# Designing a minibinder for a HEPN domain-containing protein

The target is a HEPN domain-containing protein, with this sequence: MADKTRVAKYQADRTNQKLYFCRLACQAAANTTDKQLYQAHCETAIFHLYGTFLAFLQELGHFYNITLTTPTLLDIEEALSERTQVSPEIQRLQQLQQQGFLADIEHAYHRCLYAVVSDHIVDKTASNDKTEGTVELPDLIVNVVTLSNQWLPDDATIREWRQQFLELIEQLRAGMVEF

The starting binder has 72 residues: DEEEEDEELEEEIEMLADLAANFFQLAELAEETDDKDEKKEIMKLAESIFENMIDIMEEIEEILERRERRRQ

Predicted starting complex, target first:
């Protein structure tokens, strides 16, 4: 069987690469003026950031010797509970999943994947100053496209989430190696 | 046993293949990148991957040597 340390390093490299992919997507978003390409890049960044969470769950599962291929936080918690163990790493992730940047990442990820009726409501009241009564059709179309993306976190927000997650992962990894 | 060793060898080879593809692609990207800060980030990831590749190649060599000794 492959050594536990080599597998752990391999998994960490995979997690780090997903964080890098998120950075690349945010850079692509920042460098485009086309609103549809911007949305595609932001959604790509969110996809890789949520993928970072899933990859880090594999690191945690490996650290705790859980044999599940794609463990969830609940899977890991339940497995540890059967062993009368508690994981401070899992507890921190669960707290952030209820309230914090992980909750924000998961919400954004689900918004990318699933249609929701409440998000279809036009957000004309926020920063839309061109739609009082009558507008020129080309301007209206551009403004409507911009408004339909108001649910989408911007690239700066995603970068902030990425930085918070990177720092959390580094902090948790320091506790996992126990040198 | 020999069946368990074959599974270990397959796992090491699969990790190596994945890491090697990523390493060479990152190395090419670093050469194409002019921004010094971005190049530094790319190189940091590539260097970590390369070190892990070396460790894996050493383990594969050890497995193959044990396999060769058993067959004699």
């Amino acid at each position: 069987m492959a050594d536990k340390t080599r597998v752990a390093k391999y998994q960490a490299d995979r997690t780090n690469q997903k964080l890098y992919f998120c950075r690349l997507a945010c850079q692509a978003a920042a460098n485009t003026t086309d609103k549809q390409l911007y949305q595609a890049h932001c959604e790509t960044a969110i996809f890789h950031l949520y993928g970072t969470f899933l990859a880090f769950l594999q690191e945690l599962g490996h650290f705790y010797n859980i044999t599940l291929t794609t463990p969830t936080l609940l899977d890991i918690e339940e497995a540890l509970s059967e062993r009368t163990q508690v994981s401070p790493e899992i507890q921190r992730l669960q707290q952030l999943q209820q309230q914090g940047f992980l909750a924000d990442i998961e919400h954004a990820y689900h918004r990318c994947l699933y249609a929701v009726v409440s998000d279809h409501i036009v957000d004309k009241t926020a920063s839309n100053d061109k739609t009082e009564g009558t507008v020129e059709l080309p301007d209206l179309i551009v403004n409507v496209v911009t408004l339909s993306n108001q649910w989408l976190p911007d690239d700066a927000t995603i970068r902030e989430w990425r930085q918070q997650f990177l720092e959390l992962i580094e902090q948790l990894r320091a506790g996992m190696v126990e040198f | 046993d020999e069946e368990e060793e074959d599974e270990e060898l397959e796992e090491e080879i699969e990790m190596l293949a994945d890491l090697a593809a990523n390493f060479f692609q990152l190395a090419e990207l670093a050469e194409e990148t002019d921004d010094k800060d971005e190049k530094k980030e790319i190189m940091k990831l590539a260097e970590s991957i390369f070190e892990n590749m070396i460790d894996i190649m050493e383990e594969i060599e050890e497995i193959l040597e044990r396999r060769e000794r058993r067959r004699q």

The site is mostly helical. Target Arg6 and Lys9 lie at one end, Tyr10, Asp13 and Gln17 in the middle, and Tyr20, Arg23 and Gln27 at the other end. The binder lays two helices, joined by a loop, along this surface.

Every structure and binding change here comes from computation, and none has been observed experimentally. Each step makes substitutions in the binder and is compared with the working design, the best so far.

## Tyr10 and the margins of the site

Step 1. Does Met15Trp + Asp18Trp + Glu41Gln + Ser48Lys damage binding to the target?

Prediction: It does; binding suffers badly. Binder Met15 packs against target Val7 and Tyr10, Asp18 hydrogen-bonds to Tyr10, and Ser48 to Asp13, while Glu41 only grazes Arg23. The variant cannot be placed reliably, so its contacts are unknown. Two tryptophans may crowd Tyr10, but no substitution can be singled out.

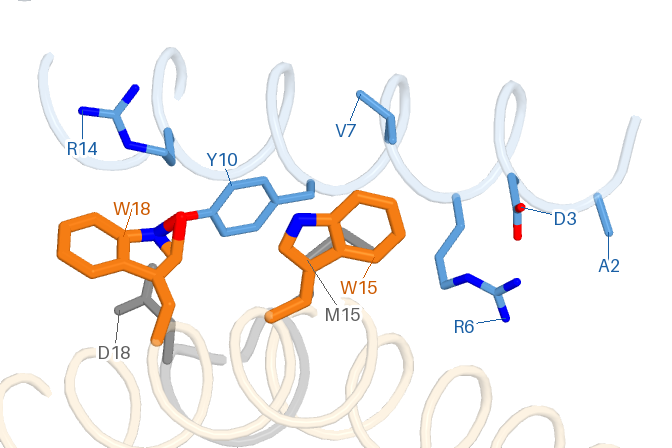
Met15Trp and Asp18Trp near target Val7, Tyr10 and Arg14, with old side chains gray, new ones orange and target residues blue. Only one of the repeated predictions is pictured each time, with dashes for its possible hydrogen bonds; only those that persist from model to model count as bonds in the text.

Step 2. Can the Thr33Glu variant out-bind the working design?

Prediction: No, it roughly ties. In this binder loop position, neither threonine nor glutamate makes a lasting contact with the target, so the added charge appears to have no partner. Thr33 stays.

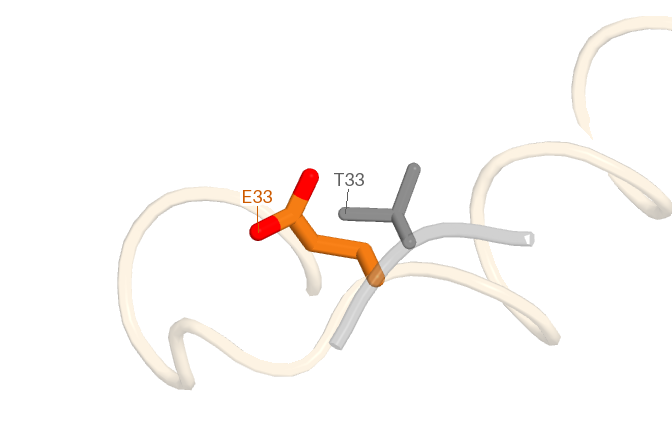
Thr33Glu, with no target residue close enough to be drawn.

Step 3. True or false: would Ile56Thr outperform the working design?

Prediction: False, it would underperform. Ile56, on the binder's second helix, only brushes target Arg6, yet the variant has no dependable pose. That light contact hardly explains the loss; a smaller, polar side chain may support the binder's own packing less well.

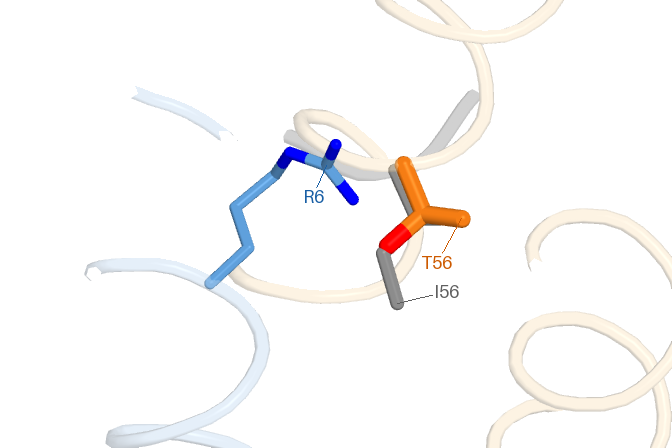
Ile56Thr beside target Arg6.

Step 4. Which direction does binding move with Glu38Ser?

Prediction: Downward. Binder Glu38 forms a salt bridge with target Arg23 and hydrogen-bonds to Tyr20 and Gln27. The variant's placement is uncertain, but serine is short and uncharged, so it probably cannot maintain that network.

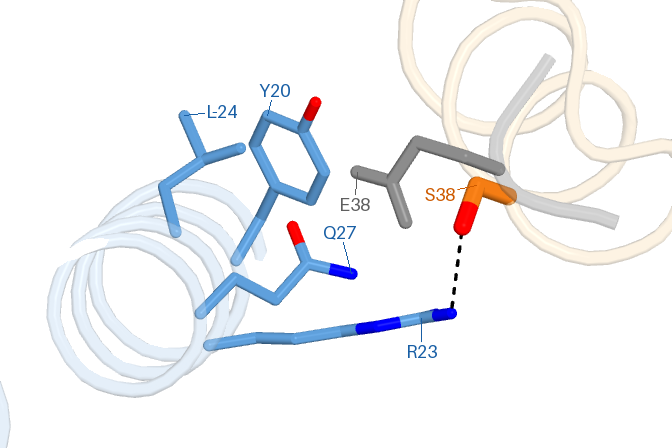
Glu38Ser with target Tyr20, Arg23 and Gln27.

Step 5. How does Glu41Tyr alter the interaction?

Prediction: It leaves the interaction essentially unaltered. Where Glu41 skims target Arg23, the tyrosine packs against Tyr20 and Arg23 and hydrogen-bonds to Arg162. Meanwhile, binder Leu29 loses target Tyr20 and binder Leu45 loses target Gln17. Gains and losses may cancel, and Glu41 stays.

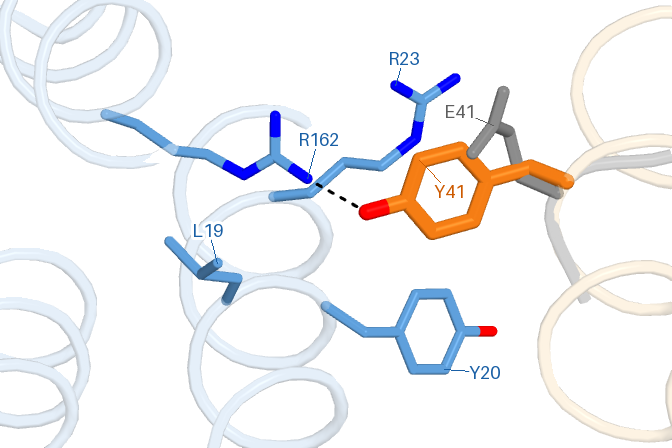
Glu41Tyr with target Tyr20, Arg23 and Arg162.

## Arg6 and the middle of the site

Step 6. What does Thr33Glu + Glu59Asp do to the interaction?

Prediction: It loosens the interaction, and no clear pose emerges. Binder Glu59 packs against target Arg6 and forms a salt bridge with it. Since Thr33Glu is neutral alone, Glu59Asp is the likelier cause: aspartate keeps the charge but has less reach.

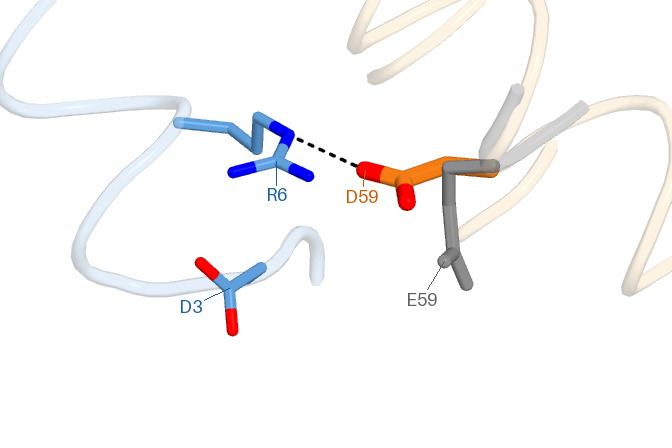
Glu59Asp near target Asp3 and Arg6.

Step 7. Does Met15Tyr + Asp18Val damage binding?

Prediction: It does, severely, leaving the binder's position unresolved. Both first-helix positions meet target Tyr10. Valine cannot make Asp18's side-chain hydrogen bond, and a rigid ring may fit worse than flexible methionine. As in step 1, the two positions change together, so their effects cannot be separated.

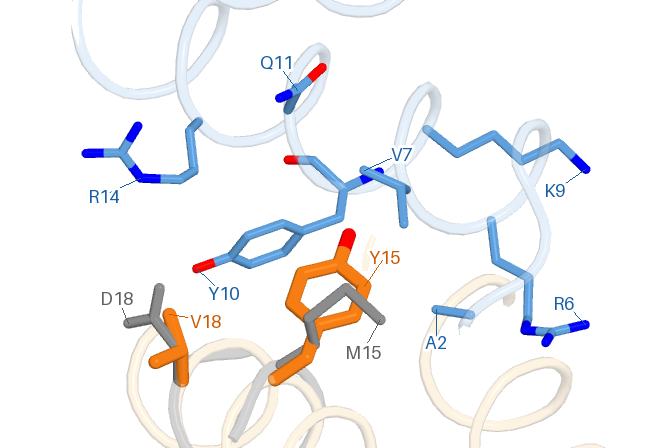
Met15Tyr and Asp18Val, laid onto the earlier design's pose, near target Val7, Tyr10 and Arg14.

Step 8. Can Glu12Phe + Asn22Ser + Glu38Ser + Glu59Asp out-bind the working design?

Prediction: No, it falls short, with no trustworthy pose. Binder Glu12 and Glu59 both pair with target Arg6, Asn22 hydrogen-bonds to Gln17, and Glu38 pairs with Arg23. Glu38Ser is already unfavorable alone, so this result says little about the other substitutions.

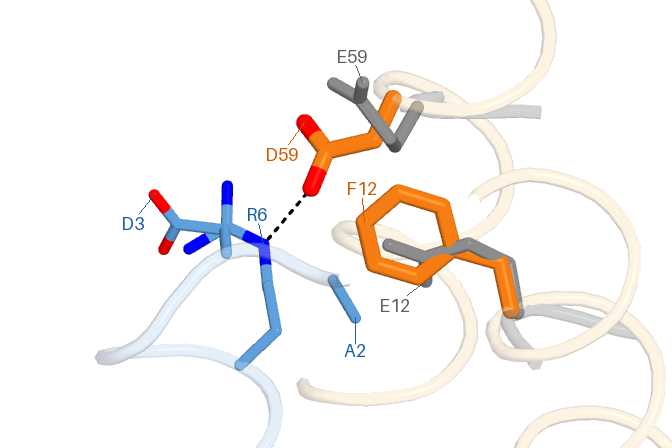
Glu12Phe and Glu59Asp near target Ala2, Asp3 and Arg6.

Step 9. True or false: would Glu12Phe + Asp55Glu outperform the working design?

Prediction: False, it would underperform by a wide margin. Binder Glu12 packs on target Ala2 and pairs with Arg6, while Asp55 lies against Arg6 and pairs with Lys9. The variant's contacts are uncertain. Phenylalanine removes a charge, and the longer glutamate may misplace another; either could matter.

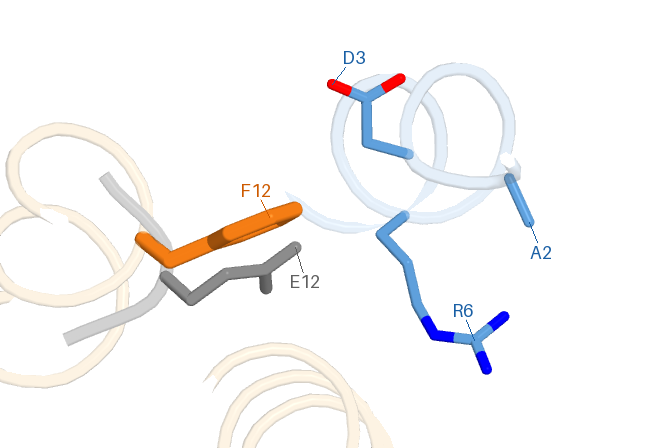
Glu12Phe near target Ala2, Asp3 and Arg6.

Step 10. Which direction does binding move with Leu19Ala + Leu45Phe?

Prediction: Downward, and the pose becomes doubtful. Binder Leu19 rests on target Tyr10, and Leu45 on Asn16, Gln17 and Tyr20. Alanine may leave a gap on one helix, or phenylalanine may overfill the space on the other.

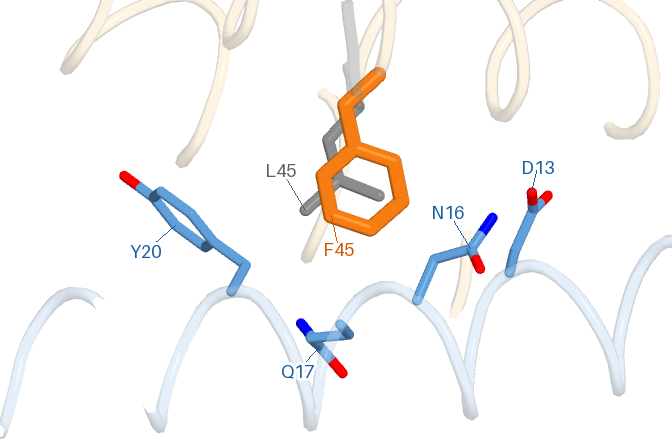
Leu45Phe with target Asn16, Gln17 and Tyr20.

Step 11. How does Glu12Asp + Asn22Leu alter the interaction?

Prediction: The interaction is diminished, with no convincing placement. Aspartate shortens the binder's reach toward target Arg6, and leucine puts a bulkier, nonpolar group where Asn22 hydrogen-bonds to target Gln17. Either could contribute.

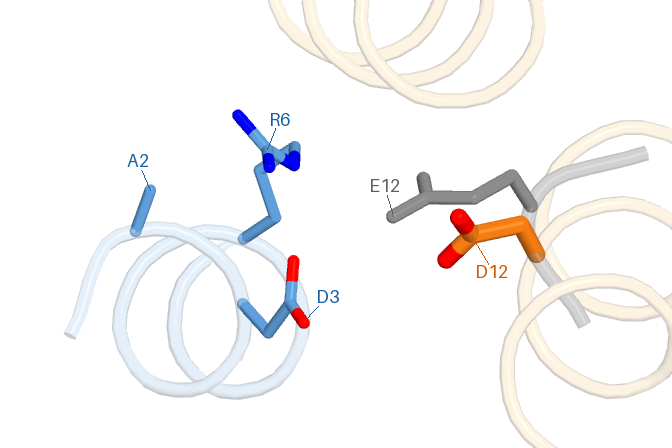
Glu12Asp near target Ala2, Asp3 and Arg6.

Step 12. What does Asn22Ala + Asn52Thr do to the interaction?

Prediction: It tightens the interaction. Binder Ala22 gives up the hydrogen bond to target Gln17 and now hardly reaches it, so that bond seems dispensable here. Binder Thr52 loses asparagine's bond to the backbone of target Lys9, but still packs on Lys9, still hydrogen-bonds to Asp13, and adds packing on Tyr10. Threonine's hydroxyl and methyl plausibly suit this mixed surface, though the credit belongs to the pair. Both enter the working design.

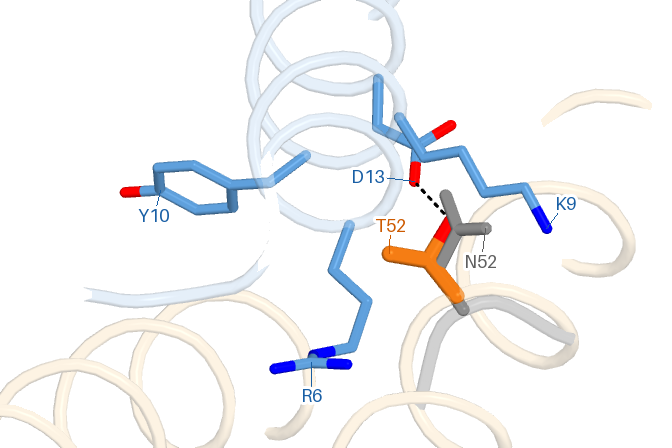
Asn52Thr with target Lys9, Tyr10 and Asp13.

## Around Tyr20 and Asp13

Step 13. Does Glu8Lys + Thr33Glu + Asp37Glu + Ile42Gly damage binding?

Prediction: It doesn't; binding improves greatly. Position 8, previously just skimming target Arg6, now forms a salt bridge with target Asp3, though the lysine also sits near Arg6's like charge. Position 37 stays clear of the target. Gly42 gives up most of isoleucine's contact with target Tyr20, while Glu33 packs on that ring, hydrogen-bonds to it and pairs with target Arg23.

Binder Leu26 gains target Phe21 and Glu38 adds contacts with Arg23, although Leu29 and Glu38 lose their contacts with Tyr20. Because Thr33Glu does nothing alone, one inference is that removing Ile42's bulk lets the loop approach the target. No variant isolates that effect. All four substitutions are carried forward.

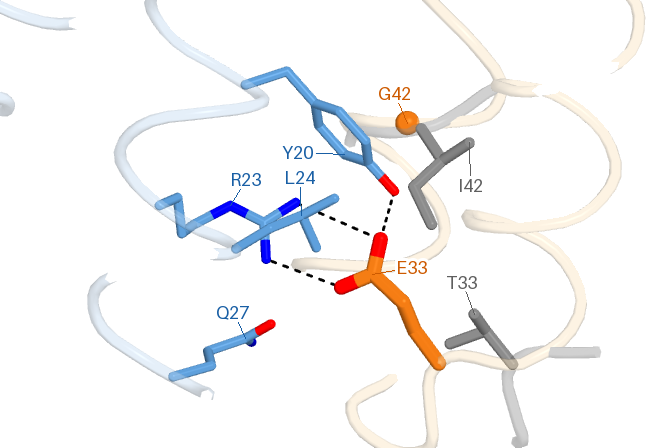
Thr33Glu and Ile42Gly near target Tyr20 and Arg23, with the old binder laid onto the new pose.

Step 14. Can Ala30Phe + Leu45Lys out-bind the working design?

Prediction: No, it falls far short. Binder Ala30 lies at the edge of target Tyr20, and Leu45 packs on Asn16, Gln17 and Tyr20. The variant adopts another pose, in which neither new side chain holds a contact. Added bulk at 30 or a buried charge at 45 could disrupt the original fit.

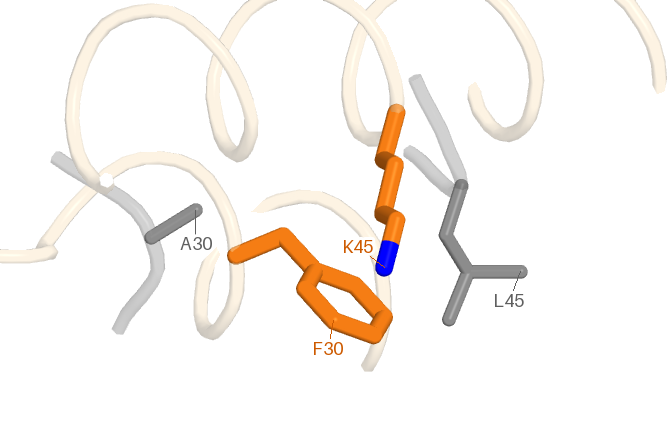
Leu45Lys and Ala30Phe, with the old binder laid onto the new pose and no target residue close enough to be drawn.

Step 15. True or false: would Glu12Ser + Ser48Met outperform the working design?

Prediction: False, it would underperform. Binder Ser12 loses the salt bridge to target Arg6, and Met48 trades a hydrogen bond with target Asp13 for glancing contact with Asp13 and Asn16. Binder Ile56 also comes away from Arg6. These losses apparently outweigh any relief from removing Glu12's charge near target Asp3.

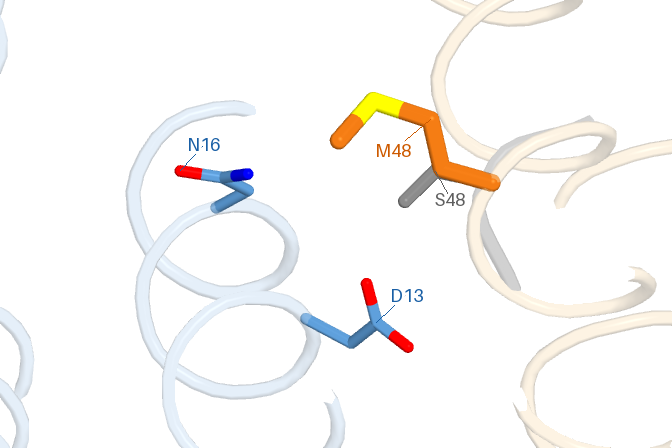
Ser48Met with target Asp13 and Asn16.

Step 16. Which direction does binding move with Leu26Ile?

Prediction: Upward. Both side chains pack against target Gln17, Tyr20 and Phe21. The differences lie nearby: binder Leu29 now packs on target Leu24, and the backbone of binder Ala30 hydrogen-bonds to Tyr20. Isoleucine branches closer to the backbone, which may seat this end of the first helix more snugly. Ile26 joins the working design.

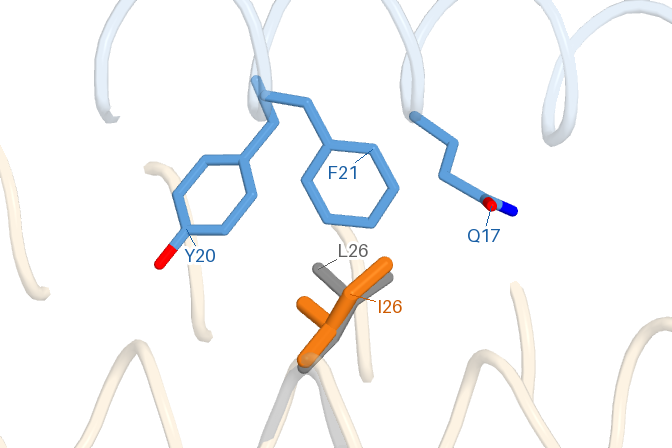
Leu26Ile with target Gln17, Tyr20 and Phe21.

## The arginines at either end

Step 17. How does Glu38Trp + Thr52Gln alter the interaction?

Prediction: The interaction is sharply diminished. Binder Trp38 packs on target Tyr20, Arg23, Leu24 and Arg162, but forfeits glutamate's salt bridges with Arg23 and Arg159 and its hydrogen bond to Gln27. Binder Gln52 keeps Lys9 and Asp13 as partners, exchanging packing on target Tyr10 for a backbone hydrogen bond. Binder Glu12 and Met15 also lose packing on Arg6 and Val7, respectively. The missing charge at 38 is a plausible cause, consistent with step 4, but Gln52 may contribute.

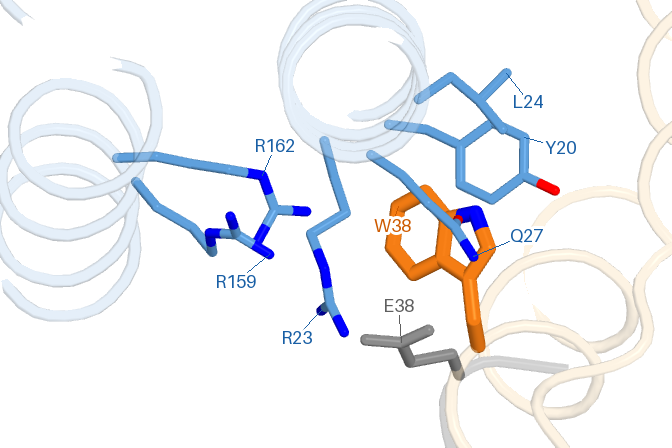
Glu38Trp with target Tyr20, Arg23, Gln27, Arg159 and Arg162.

Step 18. What does Glu12Trp + Met15Asp + Glu38Tyr + Glu59Arg do to the interaction?

Prediction: It loosens the interaction greatly, and no reliable pose remains. The binder gives up glutamates that pair with target Arg6, Arg23 and Arg159. Arg59 could also repel Arg6, and Asp15 puts a charge where methionine covers target Val7 and Tyr10. The individual costs are unknown.

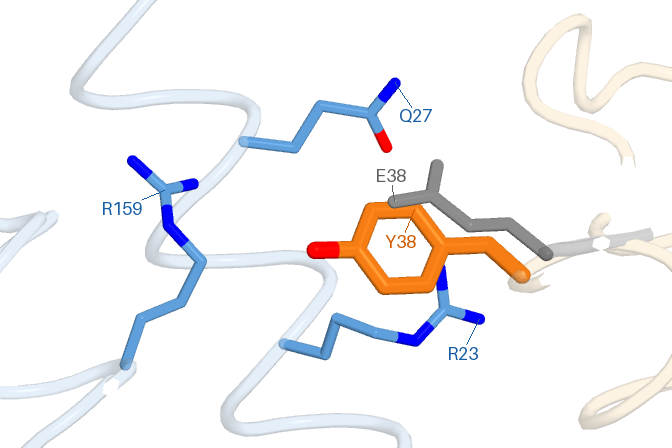
Glu38Tyr with target Arg23, Gln27 and Arg159.

## What the target wants

The best design comes from step 16 and carries Glu8Lys + Asn22Ala + Leu26Ile + Thr33Glu + Asp37Glu + Ile42Gly + Asn52Thr. It is predicted to bind far better than the start, with a confidently modelled interface.

Its sequence is: DEEEEDEKLEEEIEMLADLAAAFFQIAELAEEEDDKEEKKEGMKLAESIFETMIDIMEEIEEILERRERRRQ

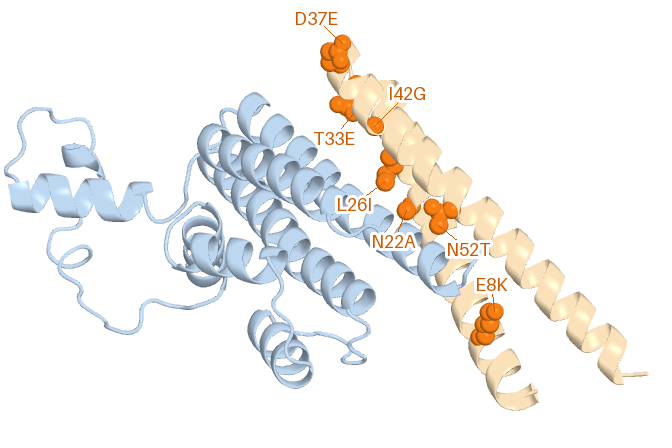
The whole final complex, with the target pale blue, the binder pale orange and side chains that differ from the start shown as orange spheres.

The predictions favor acidic binder residues at both ends. Glu12 and Glu59 pair with target Arg6, and Asp55 with Lys9. Glu33, Glu38 and Glu41 surround target Arg23, with Glu38 also reaching Arg159 and Glu41 reaching Arg162. Binder Lys8 supplies the opposite charge for target Asp3.

Between the ends, they favor medium-sized nonpolar side chains: binder Met15 and Leu19 on target Tyr10, Ile26 and Leu45 on Tyr20, Leu29 on Leu24, and Ile56 against Arg6. Compact polar groups supply hydrogen bonds, from binder Asp18 to target Tyr10 and from Ser48 and Thr52 to Asp13. Binder positions 22, 30 and 42 are small in the best design.

The predictions discourage shortening or neutralizing binder glutamates 12, 38 and 59, placing charges at 15 or 45, and adding aromatic bulk at the interface. Most of these warnings rest on combined substitutions. The clearest evidence for individual positions favors glutamate at 38 and isoleucine at 26 and 56.